The target is a MarR family transcriptional regulator from Pseudomonadota.

Target sequence: MEDRIGFHLRLAQNASFKAFKKKTGEADLKPGWFAVLSLIHDNPGITPLVLSRASGRDKSTITPVLRDLLRNHLIEQKPMPADKRSYMLSLTDAGKGRLKELTEHAMEHDRVLDEIVGDSKPELLRILRLIISSVD

Starting binder sequence: SKEEEAAEIKDKALEIIGNAKELTEEVLEEIKELALKLIEIGQFDVLHRVIEIIENSPKKDEELVREHIIDIQFAQQDKEFEEAEQ

Backbone model:
């Protein structure tokens, strides 16, 4: 168990998210909120189907996140004129404000991670990117 | 035809909304069932018109109405995901 890459990746992700969540002070912050808000911000009018593919999150993962964000008035959905089956997603003003706050905390969190990893950061990122591009 | 079925569903939804003094949970559930039929037959133009009417109708409990609209929108989203998996 201790020599397994997948085990440590999961533990590292959980520890990192817990620390980030604690720094934001938001008990209800869930995995994927920051990433999804960021993707919608960078791609206004993105559809849920395209967002699912762009984020690497399937329907069962992305749908609860979108429902939570909609219920919290952080995003909105409007019918897509060209394809009435689809909804266009965009951030509300509250969503933009929340994303700005999360981004500031995420940058601070990344600085903490940078300090922990130190000079090994380029090699760590290389290995992580290799894993991401090679597992299929 | 599906166009004729959608028109009948739209007329029924408008009748329910027009007769209701308030968009209660019971009324909204009836509308939701009609909306689900529109999704099933792929009549999304009519569906969005029904949603727009609810959004613009006088209402006492805006959160209740909003939750039902969200439910309808996610039912439509589910169908889109299902079709993409084919």
């Amino acid at each position: 168990m201790e020599d397994r890459i997948g085990f440590h990746l999961r533990l590292a992700q959980n520890a990192s998210f817990k620390a980030f969540k604690k720094k934001t002070g938001e008990a209800d912050l869930k995995p994927g909120w920051f990433a999804v808000l960021s993707l919608i911000h960078d791609n206004p009018g993105i559809t849920p189907l395209v967002l699912s593919r762009a984020s690497g999150r399937d329907k069962s993962t992305i749908t609860p996140v979108l429902r939570d964000l909609l219920r919290n008035h952080l995003i909105e959905q409007k019918p897509m004129p060209a394809d009435k089956r689809s909804y266009m997603l965009s951030l509300t003003d509250a969503g933009k404000g929340r994303l700005k706050e999360l981004t500031e905390h995420a940058m601070e969190h990344d600085r903490v991670l940078d300090e922990i990893v130190g000079d090994s950061k380029p090699e760590l990122l290389r290995i992580l990117r290799l894993i991401i591009s090679s597992v299929d | 035809s599906k166009e004729e079925e959608a028109a009948e569903i739209k007329d029924k939804a408008l009748e329910i909304i027009g007769n209701a003094k308030e968009l209660t949970e019971e009324v909204l559930e009836e509308i939701k069932e009609l909306a689900l039929k529109l999704i099933e037959i792929g009549q999304f133009d009519v569906l969005h018109r029904v949603i727009e009417i609810i959004e613009n109708s006088p209402k006492k409990d805006e959160e209740l109405v909003r939750e039902h609209i969200i439910d309808i929108q996610f039912a439509q989203q589910d169908k889109e995901f299902e079709e993409a998996e084919q």

All structures and outcomes below are computed predictions, and none has been tested experimentally.

## Variant 1

The model predicts that F74Y + E83S + A84F greatly weakens the interface, and it cannot place the variant reliably. In the starting binder, Phe74 on helix 4 lies against target Thr63, Leu66, Arg67 and Leu70, Glu83 pairs with target Arg85, and Ala84 touches target Leu49. A hydroxyl in a largely nonpolar patch, a lost charge pair or added bulk could each be responsible. The starting binder remains the parent sequence, the best design so far and the basis for the next swaps.

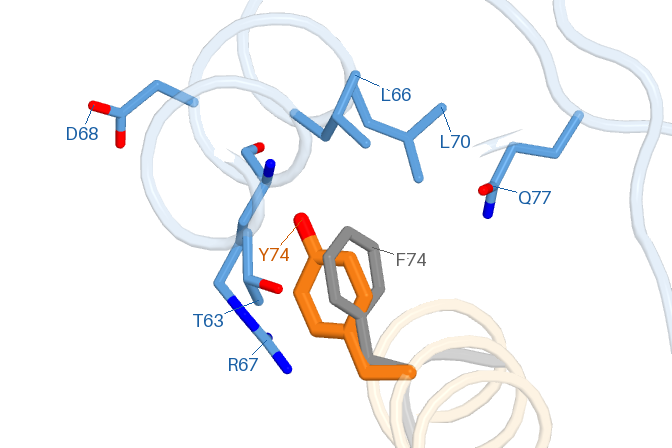
F74Y overlaid on the parent's pose near target Thr63, Leu66, Arg67 and Leu70, with the old side chain gray, the new one orange and target residues blue. Only one of the repeated predictions is pictured each time, with dashes for its possible hydrogen bonds; the text goes by what most predictions agree on, which may be fewer bonds.

## Variant 2

In this model, R66L + I70E + Q77W appears to leave the binder much worse at binding, with no dependable placement. Leucine cannot reproduce the side-chain hydrogen bonding of binder Arg66, which engages target His73 and the Leu70 backbone. Glutamate puts a charge where binder Ile70 meets target Arg67 and Leu70, and tryptophan may crowd the site of binder Gln77 beside target Pro48. None is kept.

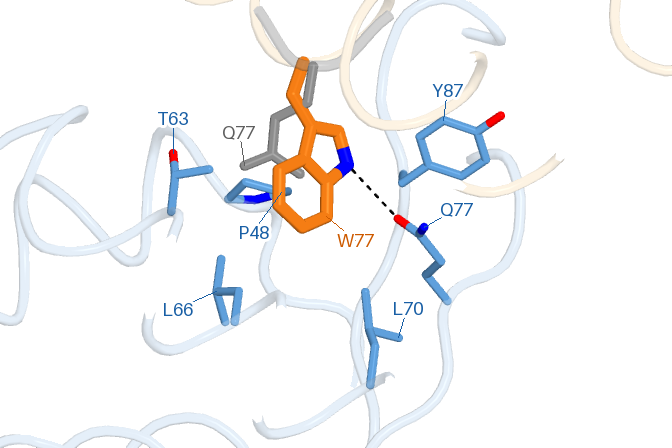
Q77W with target Pro48, Thr63, Leu66, Leu70, Gln77 and Tyr87.

## Variant 3

Against the parent sequence, R66H wins on predicted affinity. The histidine, on helix 4, keeps the hydrogen bond to the target's Leu70 backbone and still rests against target His73, whose hydrogen bond passes to binder Glu63. Binder Ile70 also gains contact with target Arg71, and binder Gln77 with target Tyr87. The compact ring may let the helix settle more closely. R66H is carried forward.

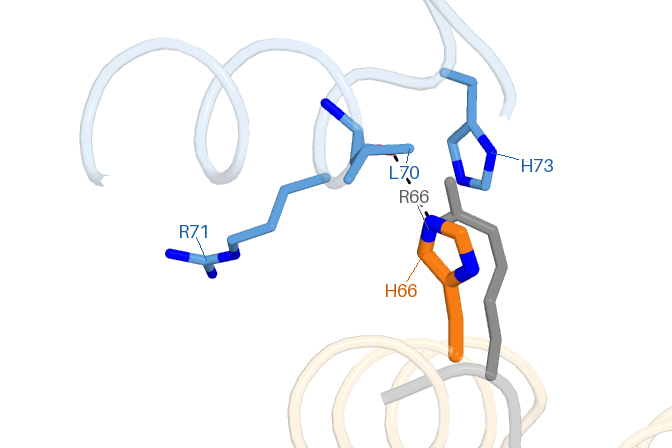
R66H with target Leu70, Arg71 and His73.

## Variant 4

With E55W + F74L + Q76M, predicted affinity falls sharply and the binding mode becomes uncertain. Binder Glu55, on helix 3, has no persistent target contact. Leucine offers less surface than Phe74 to the patch around target Leu66 and Leu70, while methionine gives up the hydrogen bonds from binder Gln76 to target Tyr87 and the Lys84 and Arg85 backbone. These losses may compound each other, and the parent sequence stands.

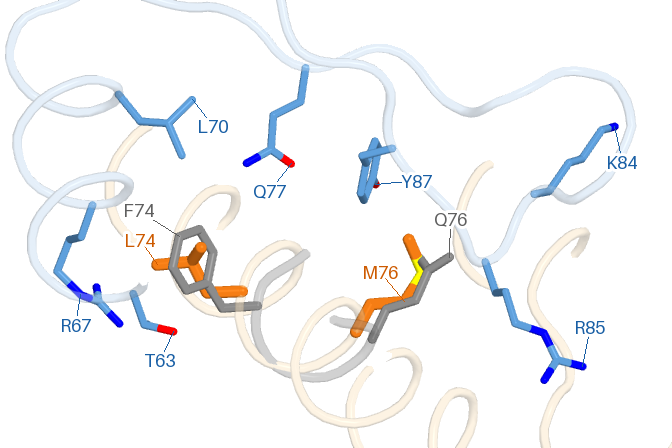
Q76M and F74L with target Thr63, Arg67, Leu70, Lys84, Arg85 and Tyr87.

## Variant 5

Overall, F44P + D45E + Q76M pushes predicted binding downward. On binder helix 3, Pro44 preserves the phenylalanine's contacts with target Lys84 and Arg85, and Glu45 still touches Lys84 but loses the aspartate's salt bridge. Binder Met76 lies against target Arg85 and Tyr87 without hydrogen bonding. Weaker polar attachment to this target loop is a plausible cause, and the swaps are dropped.

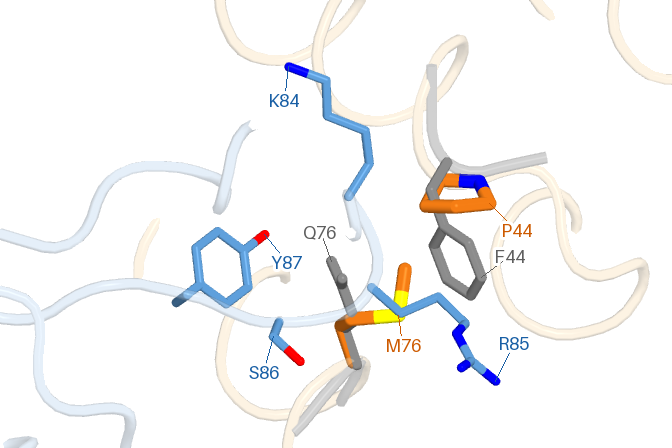
Q76M and F44P with target Lys84, Arg85, Ser86 and Tyr87.

## Variant 6

The next swap is D78E. It severely hurts predicted binding, leaving no trustworthy complex. Binder Asp78, on helix 4, forms a salt bridge with target Lys59, and glutamate keeps the charge while adding only a methylene. The contacts do not explain so large an effect, and the parent sequence is retained.

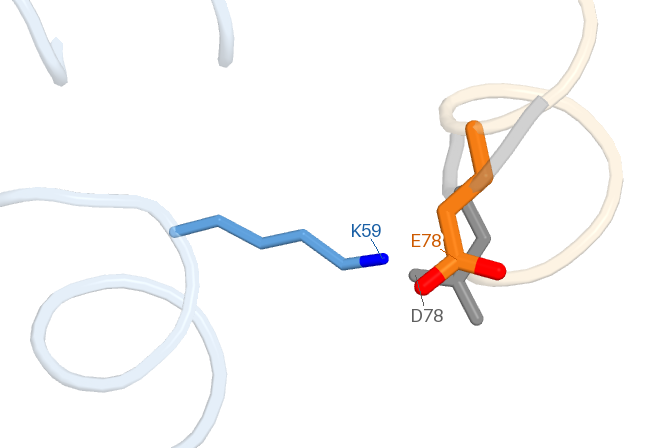
D78E overlaid on the parent's pose, with target Lys59.

## Variant 7

The model predicts that I51F + H66R + Q77L weakens the interface. Binder position 51 only grazes target Tyr87 with either side chain. Arg66 regains its hydrogen bond to target His73 as binder Glu63 loses its own, and Leu77 keeps target Pro48 but gives up Tyr87 and the hydrogen bond to target Gln77. Binder Ile70 loses target Arg67, while Asp71 gains a salt bridge to target Arg71 and Glu80 reaches target Leu49. Undoing the favorable R66H probably contributes, and the variant is set aside.

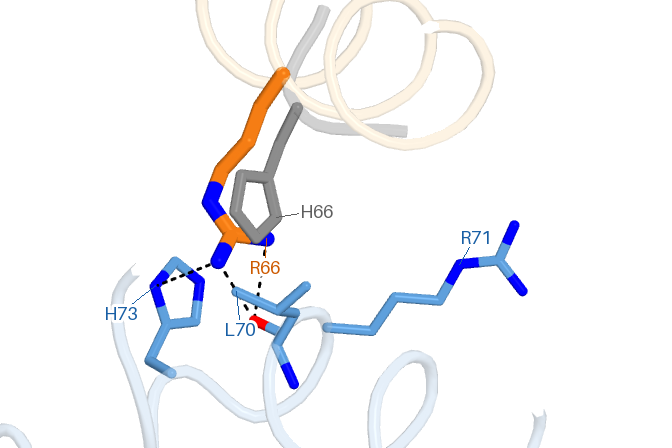
H66R with target Leu70, Arg71 and His73.

## Variant 8

Q76M alone appears, in this model, to leave the binder worse at binding. Methionine contacts target Arg85 and Tyr87, but the glutamine's hydrogen bonds to Tyr87 and the loop backbone disappear, and binder Asp78 sits less closely against target Lys59. In this parent sequence, nonpolar contact apparently does not repay those losses, so Gln76 stays.

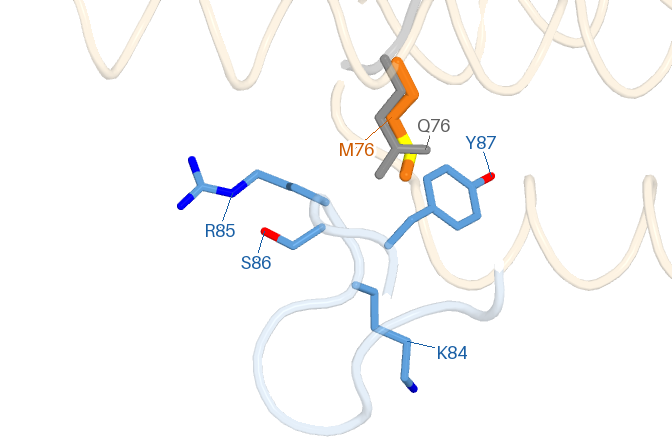
Q76M with target Lys84, Arg85, Ser86 and Tyr87.

## Variant 9

Compared with the parent sequence, E63N + Q73L + E83Y loses heavily on predicted affinity and yields no reliable docking. Each swap alters a polar link from helix 4: binder Glu63 to target His73, binder Gln73 to target Gln77, and binder Glu83 to target Arg85. Their separate effects are unresolved, and all are discarded.

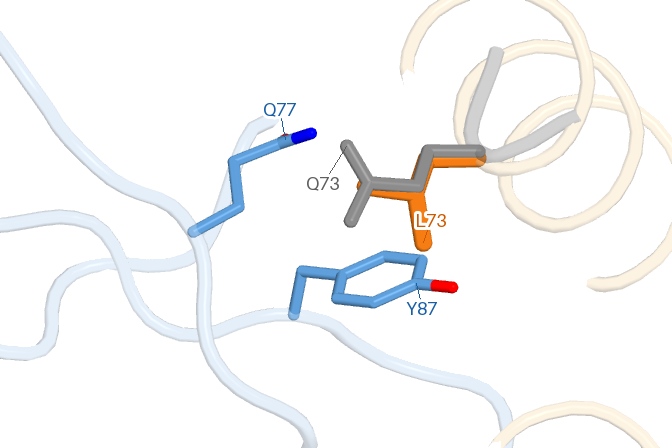
Q73L overlaid on the parent's pose, with target Gln77 and Tyr87.

## Variant 10

Given D45E + I51V + D71H, affinity is expected to drop steeply, and the model finds no convincing arrangement. Binder Asp45 and Asp71 form salt bridges with target Lys84 and Arg67, respectively, whereas Ile51 is marginal to the interface. Replacing Asp71 with a mostly neutral histidine is a plausible liability against this basic surface, though it is not tested alone. The parent sequence is unchanged.

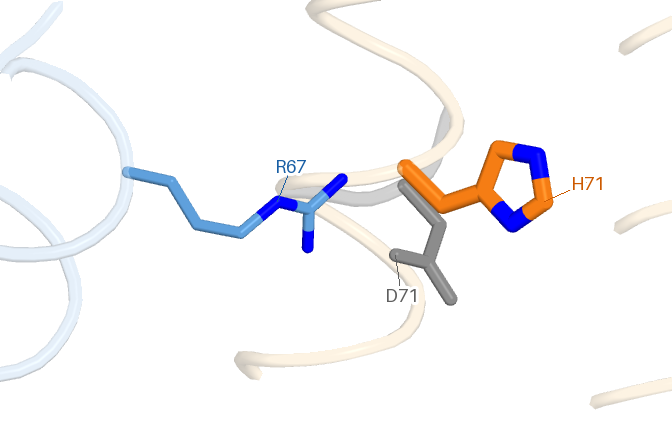
D71H overlaid on the parent's pose, with target Arg67.

## Variant 11

Taken together, F44M + E63K + Q76E drives predicted binding far downward, with no credible placement. Methionine removes the ring that binder Phe44 lays against target Lys84 and Arg85, and lysine reverses the charge of binder Glu63, the partner of target His73. Unlike Gln76, a charged glutamate cannot donate hydrogen bonds to the target backbone. Any of these could matter, and none is kept.

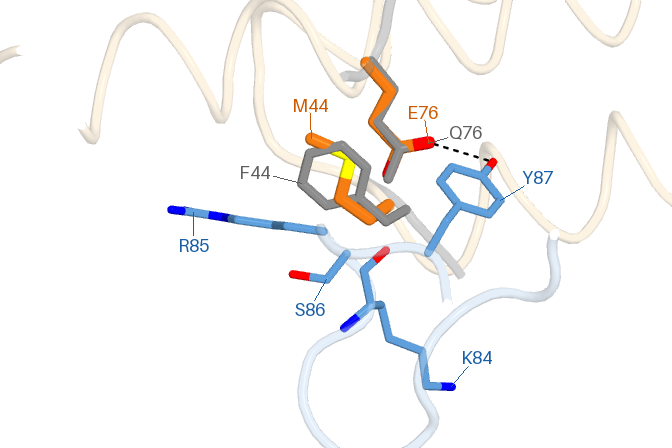
Q76E and F44M with target Lys84, Arg85, Ser86 and Tyr87.

## Variant 12

Next comes V50I, which leaves predicted binding about the same. Neither side chain at this helix 3 position makes lasting contact with the target, consistent with tolerance of a conservative swap. Binder Gln77 loses its contact with target Tyr87 at no evident cost. The parent sequence keeps Val50.

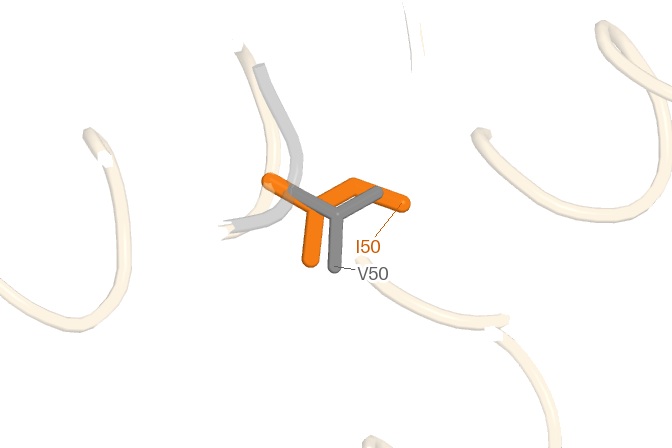
V50I, with no target residue close enough to be drawn.

## Variant 13

According to the model, Q73L + F74Y + E80S greatly weakens the interface and leaves the binder's position unresolved. Leucine removes the hydrogen bond from binder Gln73 to target Gln77, tyrosine brings a hydroxyl toward target Leu66 and Leu70, and serine may be too short to reach target Ser86 as binder Glu80 does. Q73L and F74Y each recur in a poor variant, but always with other swaps. This set is also dropped.

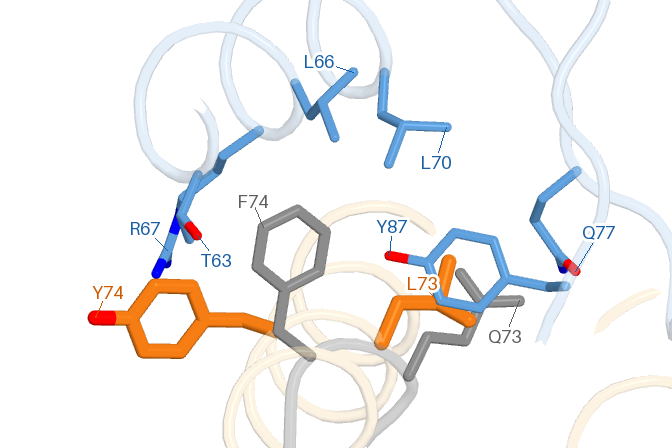
F74Y and Q73L with target Thr63, Leu66, Arg67, Leu70, Gln77 and Tyr87.

## Variant 14

In this model, I69E + Q73F + F74L appears to make the binder better at binding. Whereas binder Gln73 reaches only target Gln77 and Tyr87, Phe73 also contacts Pro48, Leu66, Leu70 and Leu89, a hydrophobic pocket well suited to an aromatic ring. Binder Leu74 retains target Thr63 and Arg67, while Glu69 only brushes target Gln77.

Phe73 thus covers the target leucines vacated at position 74, which may explain why F74L is tolerated here after featuring in the much poorer variant 4. No swap is isolated, however. The gain comes despite binder Asp45 losing its salt bridge to target Lys84, Glu63 its hydrogen bond to target His73, and Ile70 its contact with target Arg67. The variant becomes the parent sequence.

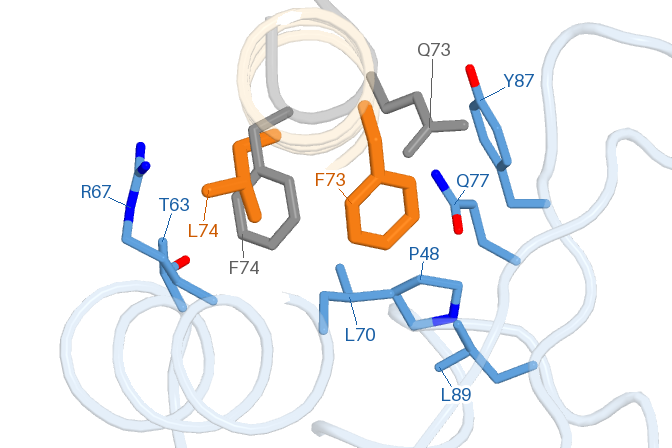
Q73F and F74L with target Pro48, Thr63, Arg67, Leu70, Gln77, Tyr87 and Leu89.

## Variant 15

Against the new parent sequence, I72L loses on predicted affinity. Binder Ile72, on helix 4, makes glancing contact with target Tyr87, which leucine does not maintain, although binder Asp45 recovers its salt bridge to target Lys84. These small changes do not clearly account for the decline. Ile72 stays.

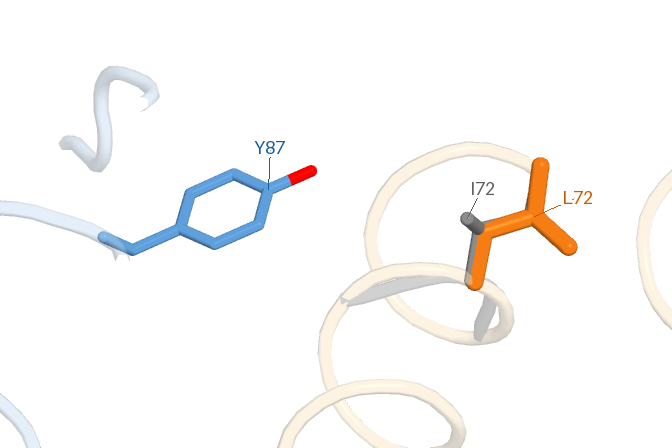
I72L with target Tyr87.

## Variant 16

With Q76M + Q77V + D78E, predicted affinity increases. Binder Met76 gives up the glutamine's hydrogen bonds but stays against target Arg85 and Tyr87, and Val77 offers target Pro48 a small nonpolar partner. Glu78 forms a salt bridge with target Lys59, which Asp78 only skims in this parent sequence, and binder Ile70 regains target Arg67.

Q76M and D78E were each unfavorable alone in an earlier parent, so their effects appear to depend on their neighbors. The repacking around Phe73 may have shifted the helix enough to suit a longer acid, or Val77 may compensate for the other swaps. All three are carried forward.

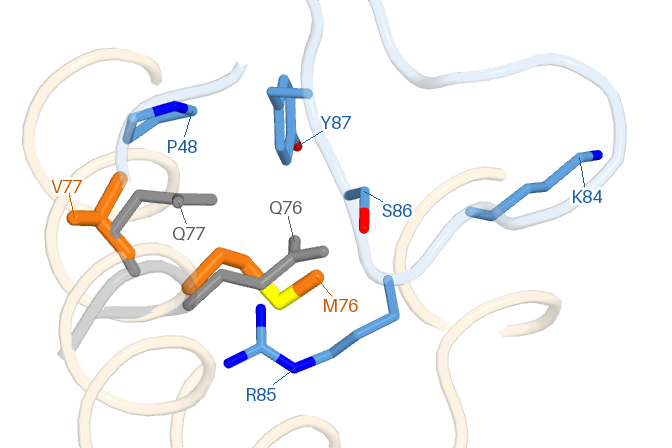
Q76M and Q77V with target Pro48, Lys84, Arg85, Ser86 and Tyr87.

## Variant 17

In sum, E78F + E80R + F81Y pushes predicted binding sharply downward. Binder Phe78 touches target Lys59 and Thr63 but forfeits the salt bridge. Arg80 leaves target Leu49 and pairs with target Asp83, at the price of approaching the like-charged Arg85. Tyr81 gains a hydrogen bond to target Ser52 but loses the phenylalanine's contact with Ile62. Removing acids from beside basic target residues probably outweighs the new bonds, and the swaps are rejected.

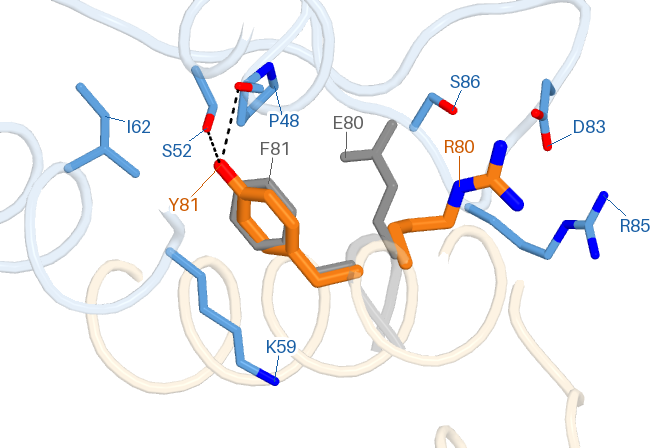
F81Y and E80R with target Pro48, Ser52, Lys59, Ile62, Asp83, Arg85 and Ser86.

## Variant 18

Consider N19K, which makes no appreciable difference to predicted binding. The position lies on binder helix 1, where neither asparagine nor lysine holds a target contact, so the added charge probably has little to act on. The parent sequence is retained.

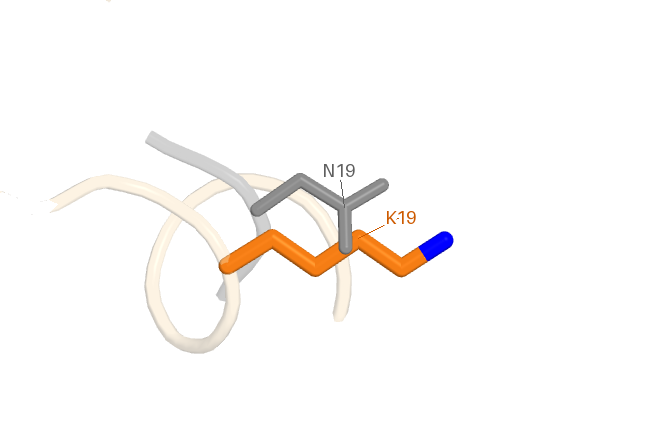
N19K, with no target residue near enough to be shown.

## What the predictions favor

The best design overall is variant 16, which carries R66H + I69E + Q73F + F74L + Q76M + Q77V + D78E. It is predicted to bind far better than the starting binder, through a confidently modelled interface.

Final binder sequence: SKEEEAAEIKDKALEIIGNAKELTEEVLEEIKELALKLIEIGQFDVLHRVIEIIENSPKKDEELVHEHEIDIFLAMVEKEFEEAEQ

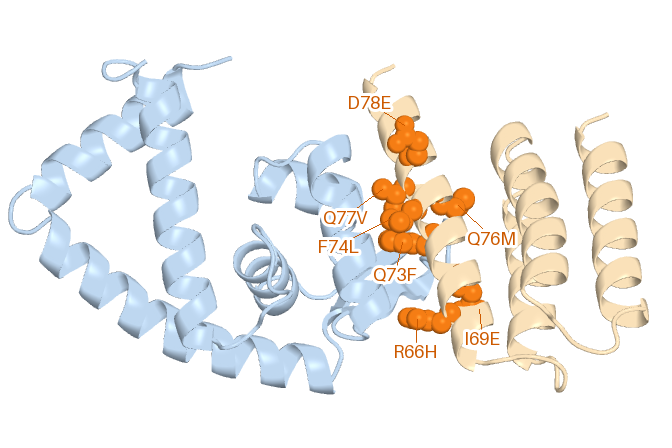
The whole final complex, with the target pale blue, the binder pale orange and side chains that differ from the start as orange spheres.

The predictions favor a binder whose helix 4 presents a hydrophobic face. An aromatic Phe73 occupies the pocket around target Pro48, Leu66, Leu70, Tyr87 and Leu89, flanked by the aliphatic Ile70, Leu74, Met76 and Val77. Binder Phe81 and Ala84 extend this face over target Leu49. At the other end, histidine is preferred to arginine at binder position 66, beside target His73. From helix 3, Phe44 and His48 hold the target loop around Lys84, with His48 hydrogen bonding to its backbone.

Around this core, the predictions favor acids facing the target's basic side chains: binder Glu67 with Arg71, Asp71 with Arg67, Glu78 with Lys59 and Glu83 with Arg85. They argue against removing these acids, placing positive charge near target Arg85, or using tyrosine at binder positions 74 and 81, although that evidence comes from combined swaps. Leucine at binder position 72 is disfavored even alone. Leu74, Met76 and Glu78 are favored only alongside Phe73 and the swaps that accompanied them, and should not be assumed to help individually.